Engineer: The target is a multiphosphoryl transfer protein from an unclassified Chloroflexota bacterium, possibly just one domain of it: MTSHDLVFRDRYGLHPRAAMRIQQTAGAFRSRVTIQSVTAGGAPVEARSMISLVSAGIRQGDTIRLAAEGEDEAAAVAALRALIEQGVCHP

The starting binder is a nanobody, numbered sequentially along its chain: EVQLVESGGGLVQAGGSLRLSCAASGSFGEIAYMGWYRQAPGKQRVVVASINSGGIPEYSNSVKGRFTISRDNAKNTVYLQMNSLKPEDTAVYYCWLLDFDYNEYWGQGTQVTVSS

The two are predicted to dock like this:
């Protein structure tokens, strides 16, 4: 398992369009990817679940934890980290 | 112009059932998701159910086992079968569409009222 904590950067939080970008990025990898709000204290949610992502309560400026487990876990975390650091839809 | 038209809302007693429909028309991209959100009085709008381009449904925890989402791809229509309704399900239900071009569309809403 590989994990990385970072600040979530989208002016409107983790809305459906942002969730779909995250899902499509995670879908390029075989690893199981989760996102957890460290700020809100919720459980990790599957990056491939639209319902779980939009329900997680993640907002601009929250600290989140990306985690991946699988043969390409490091690449998955790196790709999602890069997507989120530049602002997912609204930098 | 894109239109999402909801129907099937109404008043029902607790334990009853309703079936919502939503037809999408107009110039939208290939559908990635269709689904339903609801907004109870004084509350924020929250997701209820979604169904993706592959027909895979997802549900919020509050409706799992009671609601079933389905779609008719030929008609660009999504349905929500709501069984075992509770007063807590009282809300305006909004149809929602997200296409692969990252455009979001919303219906005007249909009222569902569950009396005890």
């Amino acid at each position: 398992m590989t994990s990385h904590d970072l600040v979530f950067r989208d002016r409107y939080g983790l809305h459906p369009r942002a969730a779909m970008r995250i899902q499509q990025t995670a879908g390029a990898f075989r690893s199981r990817v989760t996102i957890q709000s460290v700020t809100a204290g919720g459980a990790p949610v599957e990056a491939r679940s639209m319902i779980s992502l939009v329900s997680a309560g993640i907002r601009q400026g929250d600290t989140i934890r990306l985690a991946a487990e699988g043969e390409d876990e490091a690449a998955a975390v790196a790709a999602l980290r890069a997507l989120i650091e530049q602002g997912v839809c609204h930098p | 112009e894109v239109q999402l038209v909801e129907s099937g809302g109404g008043l029902v007693q607790a334990g009853g059932s309703l079936r919502l429909s939503c037809a999408a028309s107009g110039s939208f991209g290939e559908i990635a998701y269709m689904g339903w959100y609801r907004q109870a009085p004084g509350k924020q709008r929250v997701v209820v159910a979604s169904i993706n381009s592959g027909g895979i449904p997802e549900y919020s925890n509050s409706v799992k086992g009671r609601f079933t989402i389905s779609r008719d791809n030929a008609k660009n229509t999504v349905y929500l079968q709501m069984n075992s309704l509770k007063p807590e399900d009282t809300a305006v239900y909004y149809c929602w569409l997200l296409d692969f071009d990252y455009n979001e569309y919303w219906g005007q809403g249909t009222q569902v009222t569950v009396s005890s």

How does it sit?

Analyst: It covers a mostly helical patch. From CDR1, Ala32 and Tyr33 lie against the target's Met20, and Tyr33 also reaches Met50 and Gln23. Framework Val47 meets the target's Ile51 and Val54, while Ser50 and Glu58 of CDR2 cover the stretch from Ser49 to Ile51. CDR3 lies across the target's Pro16, Arg17, Met20 and Arg21. All structures and outcomes here are a model's predictions, plausible but unverified by measurement.

Engineer: The first variant is D99M in CDR3, where Asp99 only grazes the target's Met20. Does it weaken or strengthen the grip?

Analyst: It weakens the predicted grip. Methionine still only grazes Met20, and the target's Arg17 trades contact with the binder's Glu104 for Tyr102. The greasier side chain apparently finds nothing to bury itself against.

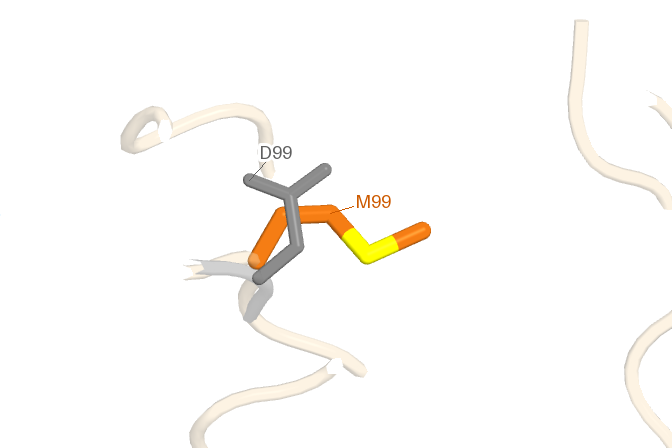
Close-up of D99M, with the old side chain gray and the new one orange; target residues, blue in these views, are too distant to appear. Dashes in these pictures mark polar contacts in a single prediction; some don't hold up in repeat predictions, and the text doesn't count them.

Engineer: CDR3's Trp96 rests against the target's Pro16 and Met50. After W96D, does the binder attach better?

Analyst: No, about as before, the model says. Aspartate hardly reaches Pro16, and two contacts elsewhere lapse, but the binder's Tyr37, Phe100 and Tyr102 pick up Pro16, Met20 and Arg17, respectively. That may offset losing the ring. The starting design remains the baseline.

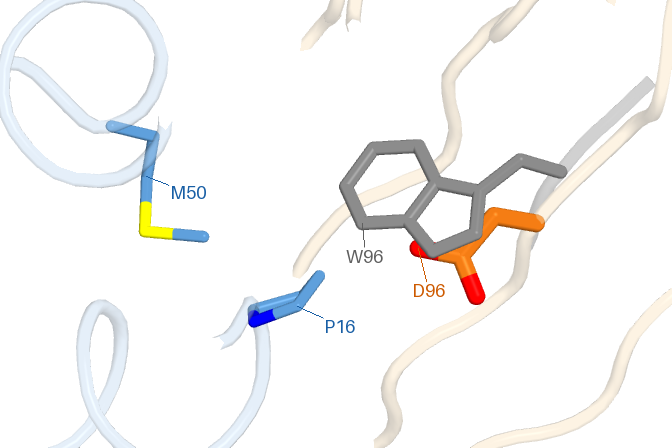
W96D with the target's Pro16 and Met50.

Engineer: The binder's Ser50 touches the target's Ile51. If S50D were the only difference, would binding remain the same?

Analyst: No, it is predicted to decrease. Aspartate only brushes the target's Met50 and Ile51, and the binder's Glu58 sits less snugly on Ser49. Despite gains elsewhere, a charge beside these hydrophobic residues is probably unwelcome.

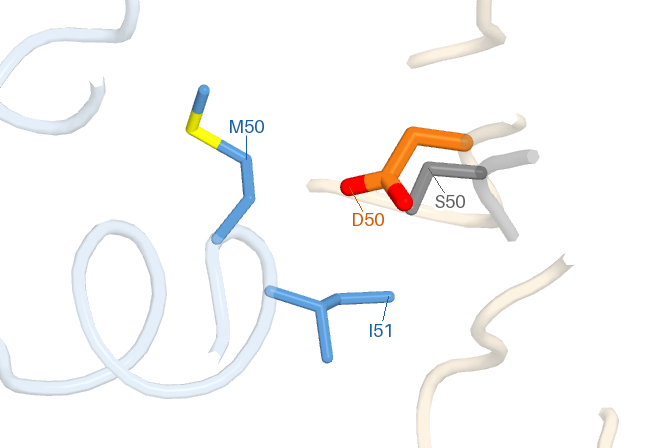
S50D with the target's Met50 and Ile51.

Engineer: Now D99M comes with N103D, both in CDR3. Asp99 skims the target's Met20, and Asn103 has no lasting contact. Weaker or stronger?

Analyst: Weaker, by prediction. Neither position gains a contact. D99M is unfavorable alone, so it could account for this, and N103D does not rescue it.

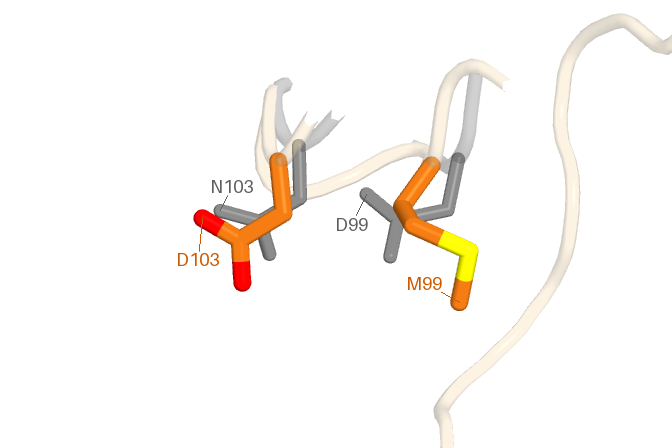
D99M and N103D, with no target residue near enough to show.

Engineer: Phe100 in CDR3 lightly touches the target's Met20 and Gln24. Does F100L attach better?

Analyst: No, it is expected to attach less well. Leucine touches the same residues just as lightly, so the contacts leave this unexplained.

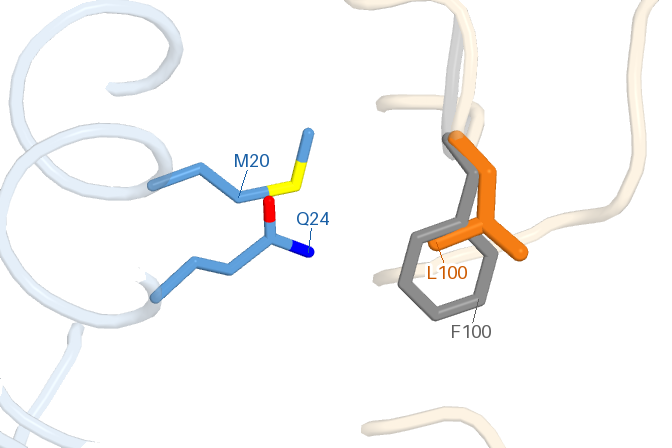
F100L with the target's Met20 and Gln24.

Engineer: Next are A32G and S50Y together. Ala32 lies on the target's Met20, and Ser50 on Ile51. Would binding stay the same?

Analyst: No, predicted binding increases, and this becomes the baseline. Gly32 lets go of Met20, which the binder's Phe100 takes up, while Tyr50 spreads over the target's Met50, Ile51 and Val54. The binder's Val47 loses Val54, and Glu104 loses Pro16. An aromatic ring plausibly suits that hydrophobic patch, but the credit belongs to the pair.

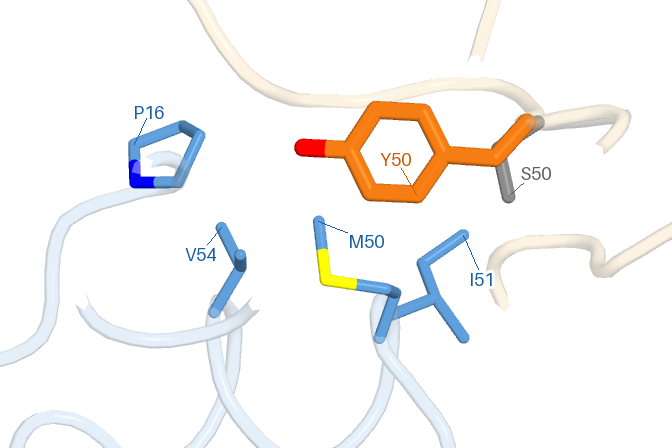
S50Y with the target's Pro16, Met50, Ile51 and Val54.

Engineer: The binder's Glu58 now hydrogen-bonds to the target's Ser49 and the backbone of Met50 and Ile51, nestling against all three. Does E58D loosen or tighten the grip?

Analyst: It loosens the modelled grip greatly. Aspartate keeps the Ser49 bond and touches Ile51, but both backbone bonds vanish. It has the same charge and is one carbon shorter, so reach seems to matter.

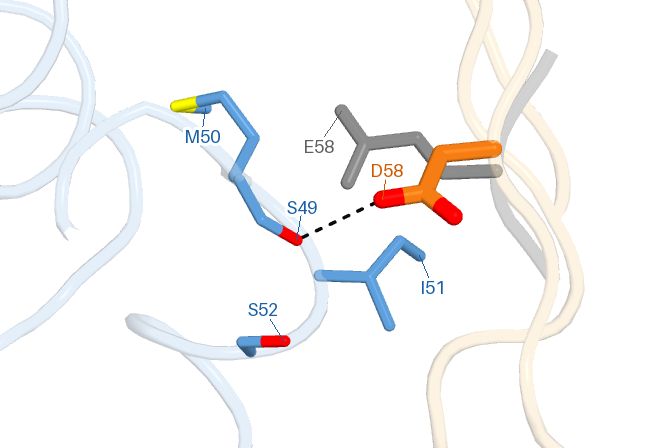
E58D with the target's Ser49, Met50, Ile51 and Ser52.

Engineer: Leu98 in CDR3 sits against the target's Pro16, Arg17 and Met20. Is attachment better after L98E?

Analyst: No, predicted attachment is far poorer, and the model cannot place the binder reliably. There are no new contacts to trust. Burying a charge against Pro16 and Met20 probably costs more than nearby Arg17 could repay.

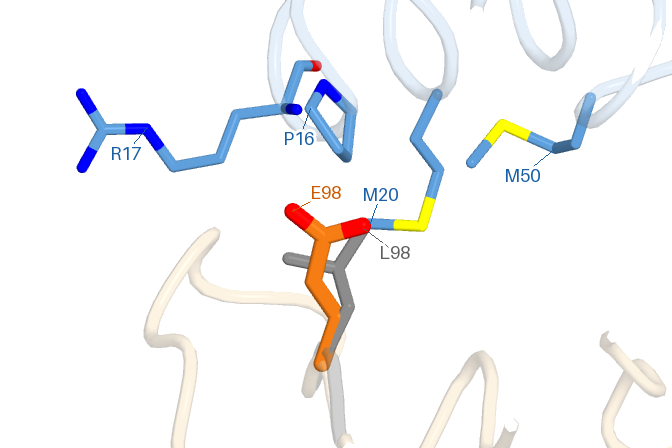
L98E laid onto the baseline's pose, with the target's Pro16, Arg17, Met20 and Met50.

Engineer: Take Y50D with D99S. Tyr50 covers the target's Met50, Ile51 and Val54, while Asp99 grazes Met20. Would binding hold steady?

Analyst: No, computed binding falls sharply. Asp50 retains only Ile51, Ser99 still grazes Met20, and other contacts reshuffle. Swapping the ring for a charge is the likelier cause, given S50D, though D99S may contribute.

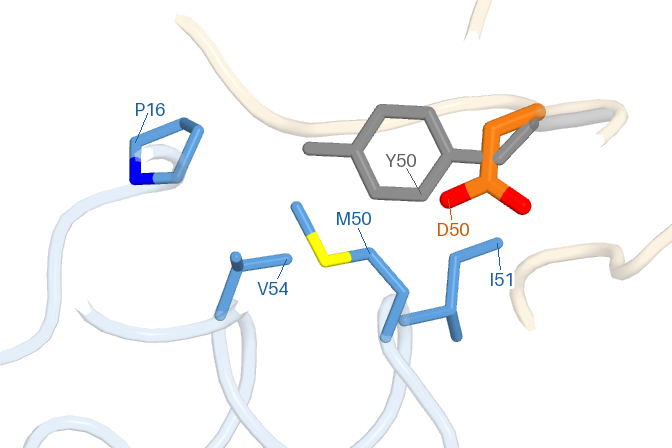
Y50D with the target's Pro16, Met50, Ile51 and Val54.

Engineer: W96D comes up again, on a baseline where Trp96 rests only on the target's Pro16. Does it weaken or strengthen the grip?

Analyst: It strengthens the predicted grip and is carried forward. Asp96 scarcely touches Pro16, but the binder's Tyr33 settles against Gln23, Val47 regains Val54 as Tyr50 releases it, and Glu104 regains Pro16. Perhaps, with a bulky residue at binder position 50, removing tryptophan lets the surfaces settle. That would fit the same mutation being neutral earlier.

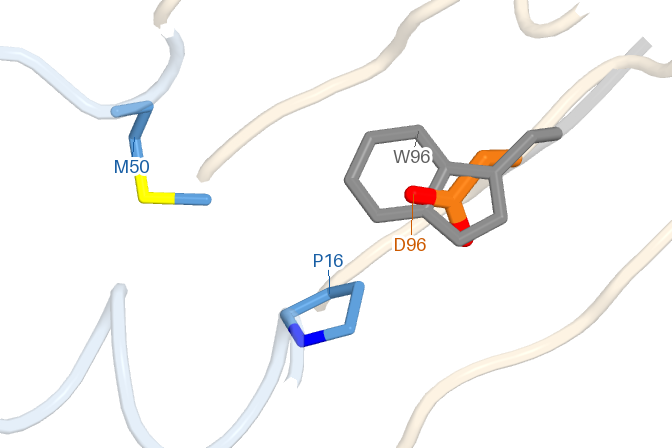
W96D with the target's Pro16 and Met50.

Engineer: Glu58 still bonds to the target's Ser49 and the backbone of Met50 and Ile51. Does the binder attach better with E58A?

Analyst: No, less well in the model. Alanine touches Ile51 but makes none of those hydrogen bonds. The binder's Tyr37 gains Pro16, while Tyr33 loses Gln23. As with aspartate, the lost backbone bonds are the likely cost.

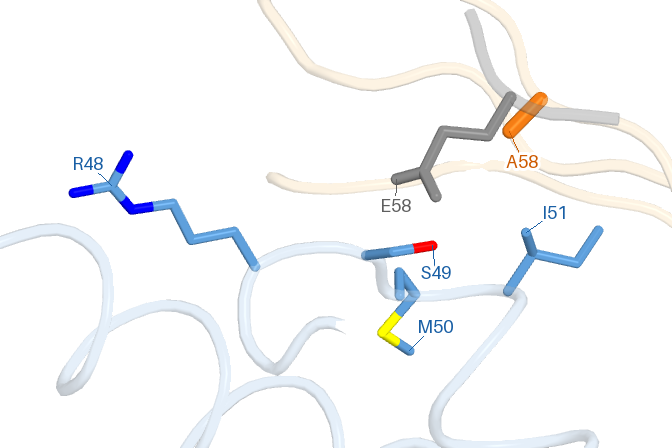
E58A with the target's Arg48, Ser49, Met50 and Ile51.

Engineer: Tyr33 in CDR1 lies against the target's Met20, Gln23 and Met50. With Y33F alone, would binding be unchanged?

Analyst: No, it is predicted to rise, making this the baseline. Phenylalanine keeps all three contacts, although the binder's Glu58 loses its packing on Met50 and its bond to Ile51's backbone. The contacts don't explain the gain; possibly a ring without a hydroxyl is easier to bury by two methionines.

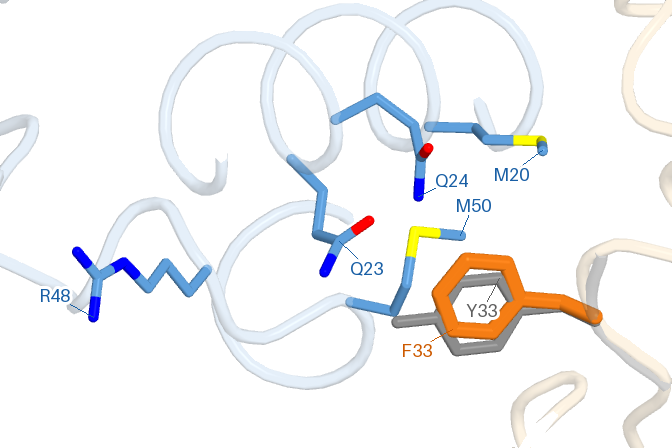
Y33F with the target's Met20, Gln23, Gln24, Arg48 and Met50.

Engineer: Tyr102 in CDR3 leans on the target's Met20, Arg21 and Gln24. Does Y102K weaken or strengthen the hold?

Analyst: It weakens the computed hold. The new residue makes a backbone hydrogen bond with Arg17 and still touches Arg21, while the binder's Phe100 picks up Gln24. But lysine leaves Met20 and brings its positive charge close to Arg21's, both likely drawbacks.

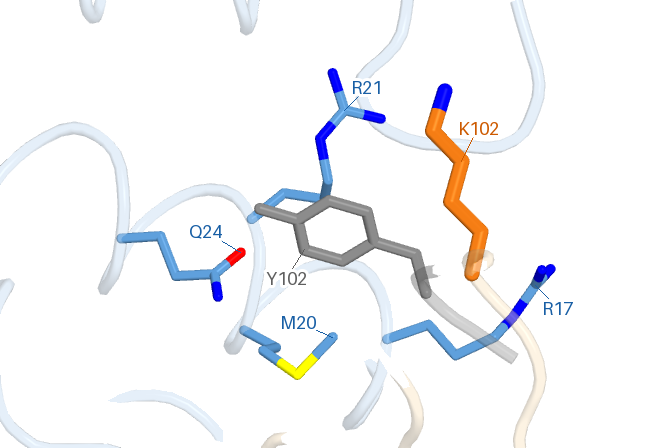
Y102K with the target's Arg17, Met20, Arg21 and Gln24.

Engineer: Next is P57T with N103D. CDR2's Pro57 makes no stable contact, and Asn103 brushes the target's Arg17. Does it attach better?

Analyst: No, predicted attachment is about as before. Thr57 stays clear of the target and Asp103 only brushes Arg17, though the binder's Glu58 recovers its bond to Ile51's backbone. Both positions seem peripheral, and the baseline stays.

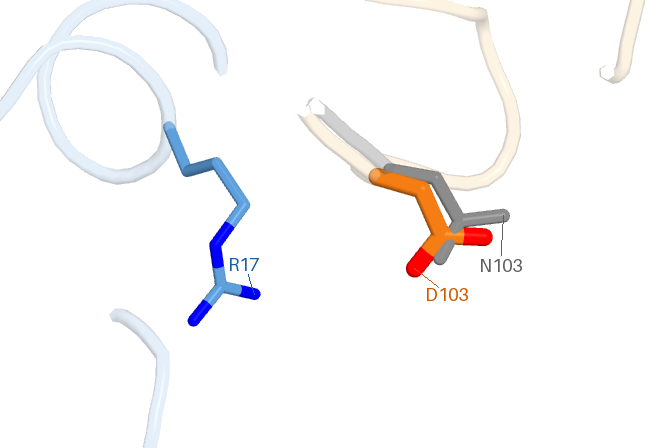
N103D, from the variant with P57T, and the target's Arg17.

Engineer: And with N103D alone, replacing that asparagine at the edge of Arg17, would binding remain the same?

Analyst: Yes, it is expected to stay about the same. Asp103 makes no persistent contact, so the salt bridge one might imagine with the target's arginine does not appear.

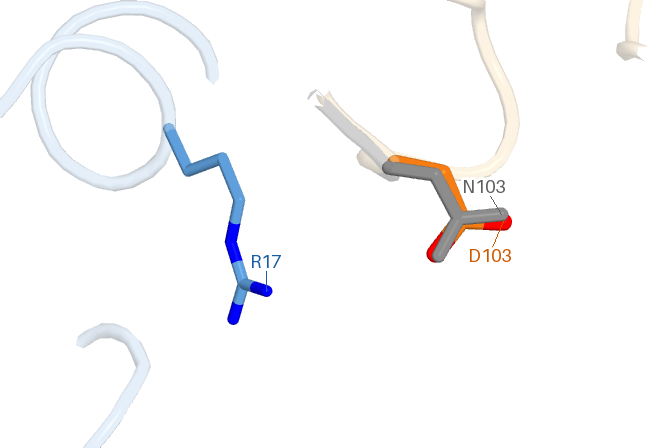
N103D alone, with the target's Arg17.

Engineer: Asp99 still skims the target's Met20. Does D99N weaken or strengthen the grip?

Analyst: Neither, the modelled grip is essentially unchanged, so Asp99 stays. Asparagine skims Met20 in the same way. Considering methionine's result, a small polar side chain may matter more here than the charge.

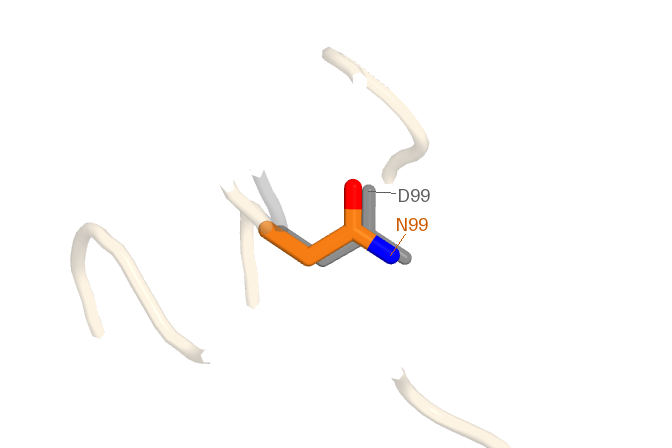
D99N, with no target residue within drawing distance.

Engineer: Consider Y50F with F100Y. The binder's Tyr50 now rests on the target's Met50, and Phe100 on Met20. Is attachment better?

Analyst: No, it is predicted to be far worse. Phe50 touches Met50 and Ile51, Tyr100 keeps Met20, and the binder's Tyr37 gains Pro16. The contacts don't account for the drop. One hydroxyl is removed and another added, and either change could be responsible.

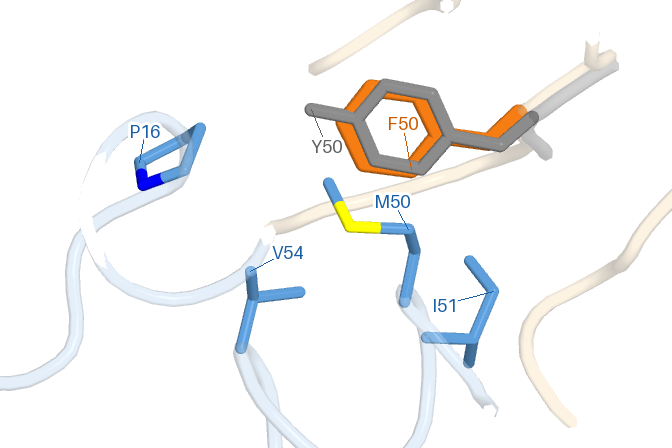
Y50F with the target's Pro16, Met50, Ile51 and Val54.

Engineer: Now Y50L with D96A, where Tyr50 rests on the target's Met50 and Asp96 grazes Pro16. Would binding remain the same?

Analyst: No, the model has it decreasing greatly. Leu50 touches Met50 and Ile51, and Ala96 has no lasting contact. The binder's Glu58 regains its bond to Ile51's backbone, but Leu98 loses Arg17. Hydrophobicity alone may not suffice at position 50, though the two mutations cannot be separated.

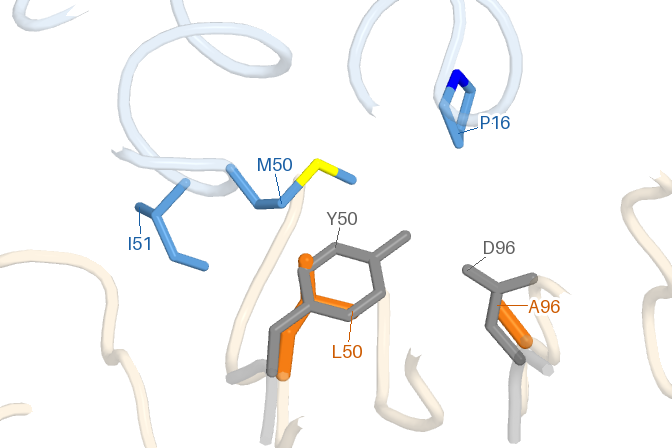
Y50L and D96A with the target's Pro16, Met50 and Ile51.

Engineer: Which design comes out best overall?

Analyst: The one carrying A32G, Y33F, S50Y and W96D, predicted to bind far better than the start, with a confidently modelled interface: EVQLVESGGGLVQAGGSLRLSCAASGSFGEIGFMGWYRQAPGKQRVVVAYINSGGIPEYSNSVKGRFTISRDNAKNTVYLQMNSLKPEDTAVYYCDLLDFDYNEYWGQGTQVTVSS

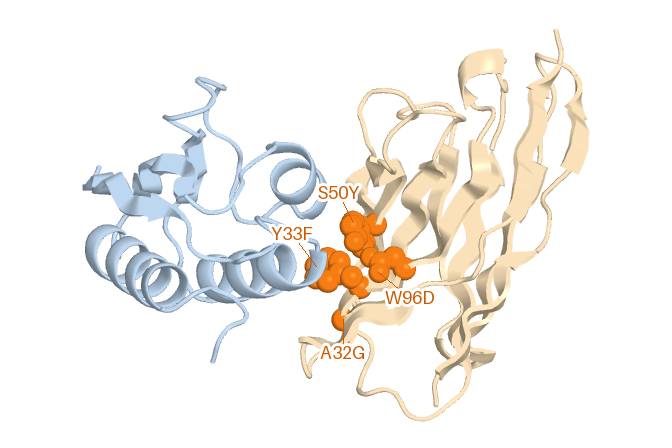
The whole final complex, with the target pale blue, the binder pale orange and side chains that differ from the start as orange spheres.

Engineer: So what does this target want from a binder?

Analyst: The predictions favor hydrophobic cover for its Pro16, Met20, Met50 and Ile51. On the binder, that means leucine at 98, phenylalanine over tyrosine at 33, and the rings of Phe100 and Tyr102 around Met20. Tyrosine is favored at 50, although it arrives with Gly32 and is only ever replaced alongside another mutation. With that pair present, aspartate is preferred to tryptophan at 96.

The polar anchor is Glu58, long enough to bond with both the target's Ser49 and the backbone of Met50. The binder's Val47 and Glu104 also make contact, but are never varied. Positions 57 and 103 tolerate the changes tried, and 99 accepts aspartate or asparagine. The predictions argue against shortening Glu58, putting an acid at 50 or 98, methionine at 99, leucine at 100, or lysine at 102 beside the target's Arg21.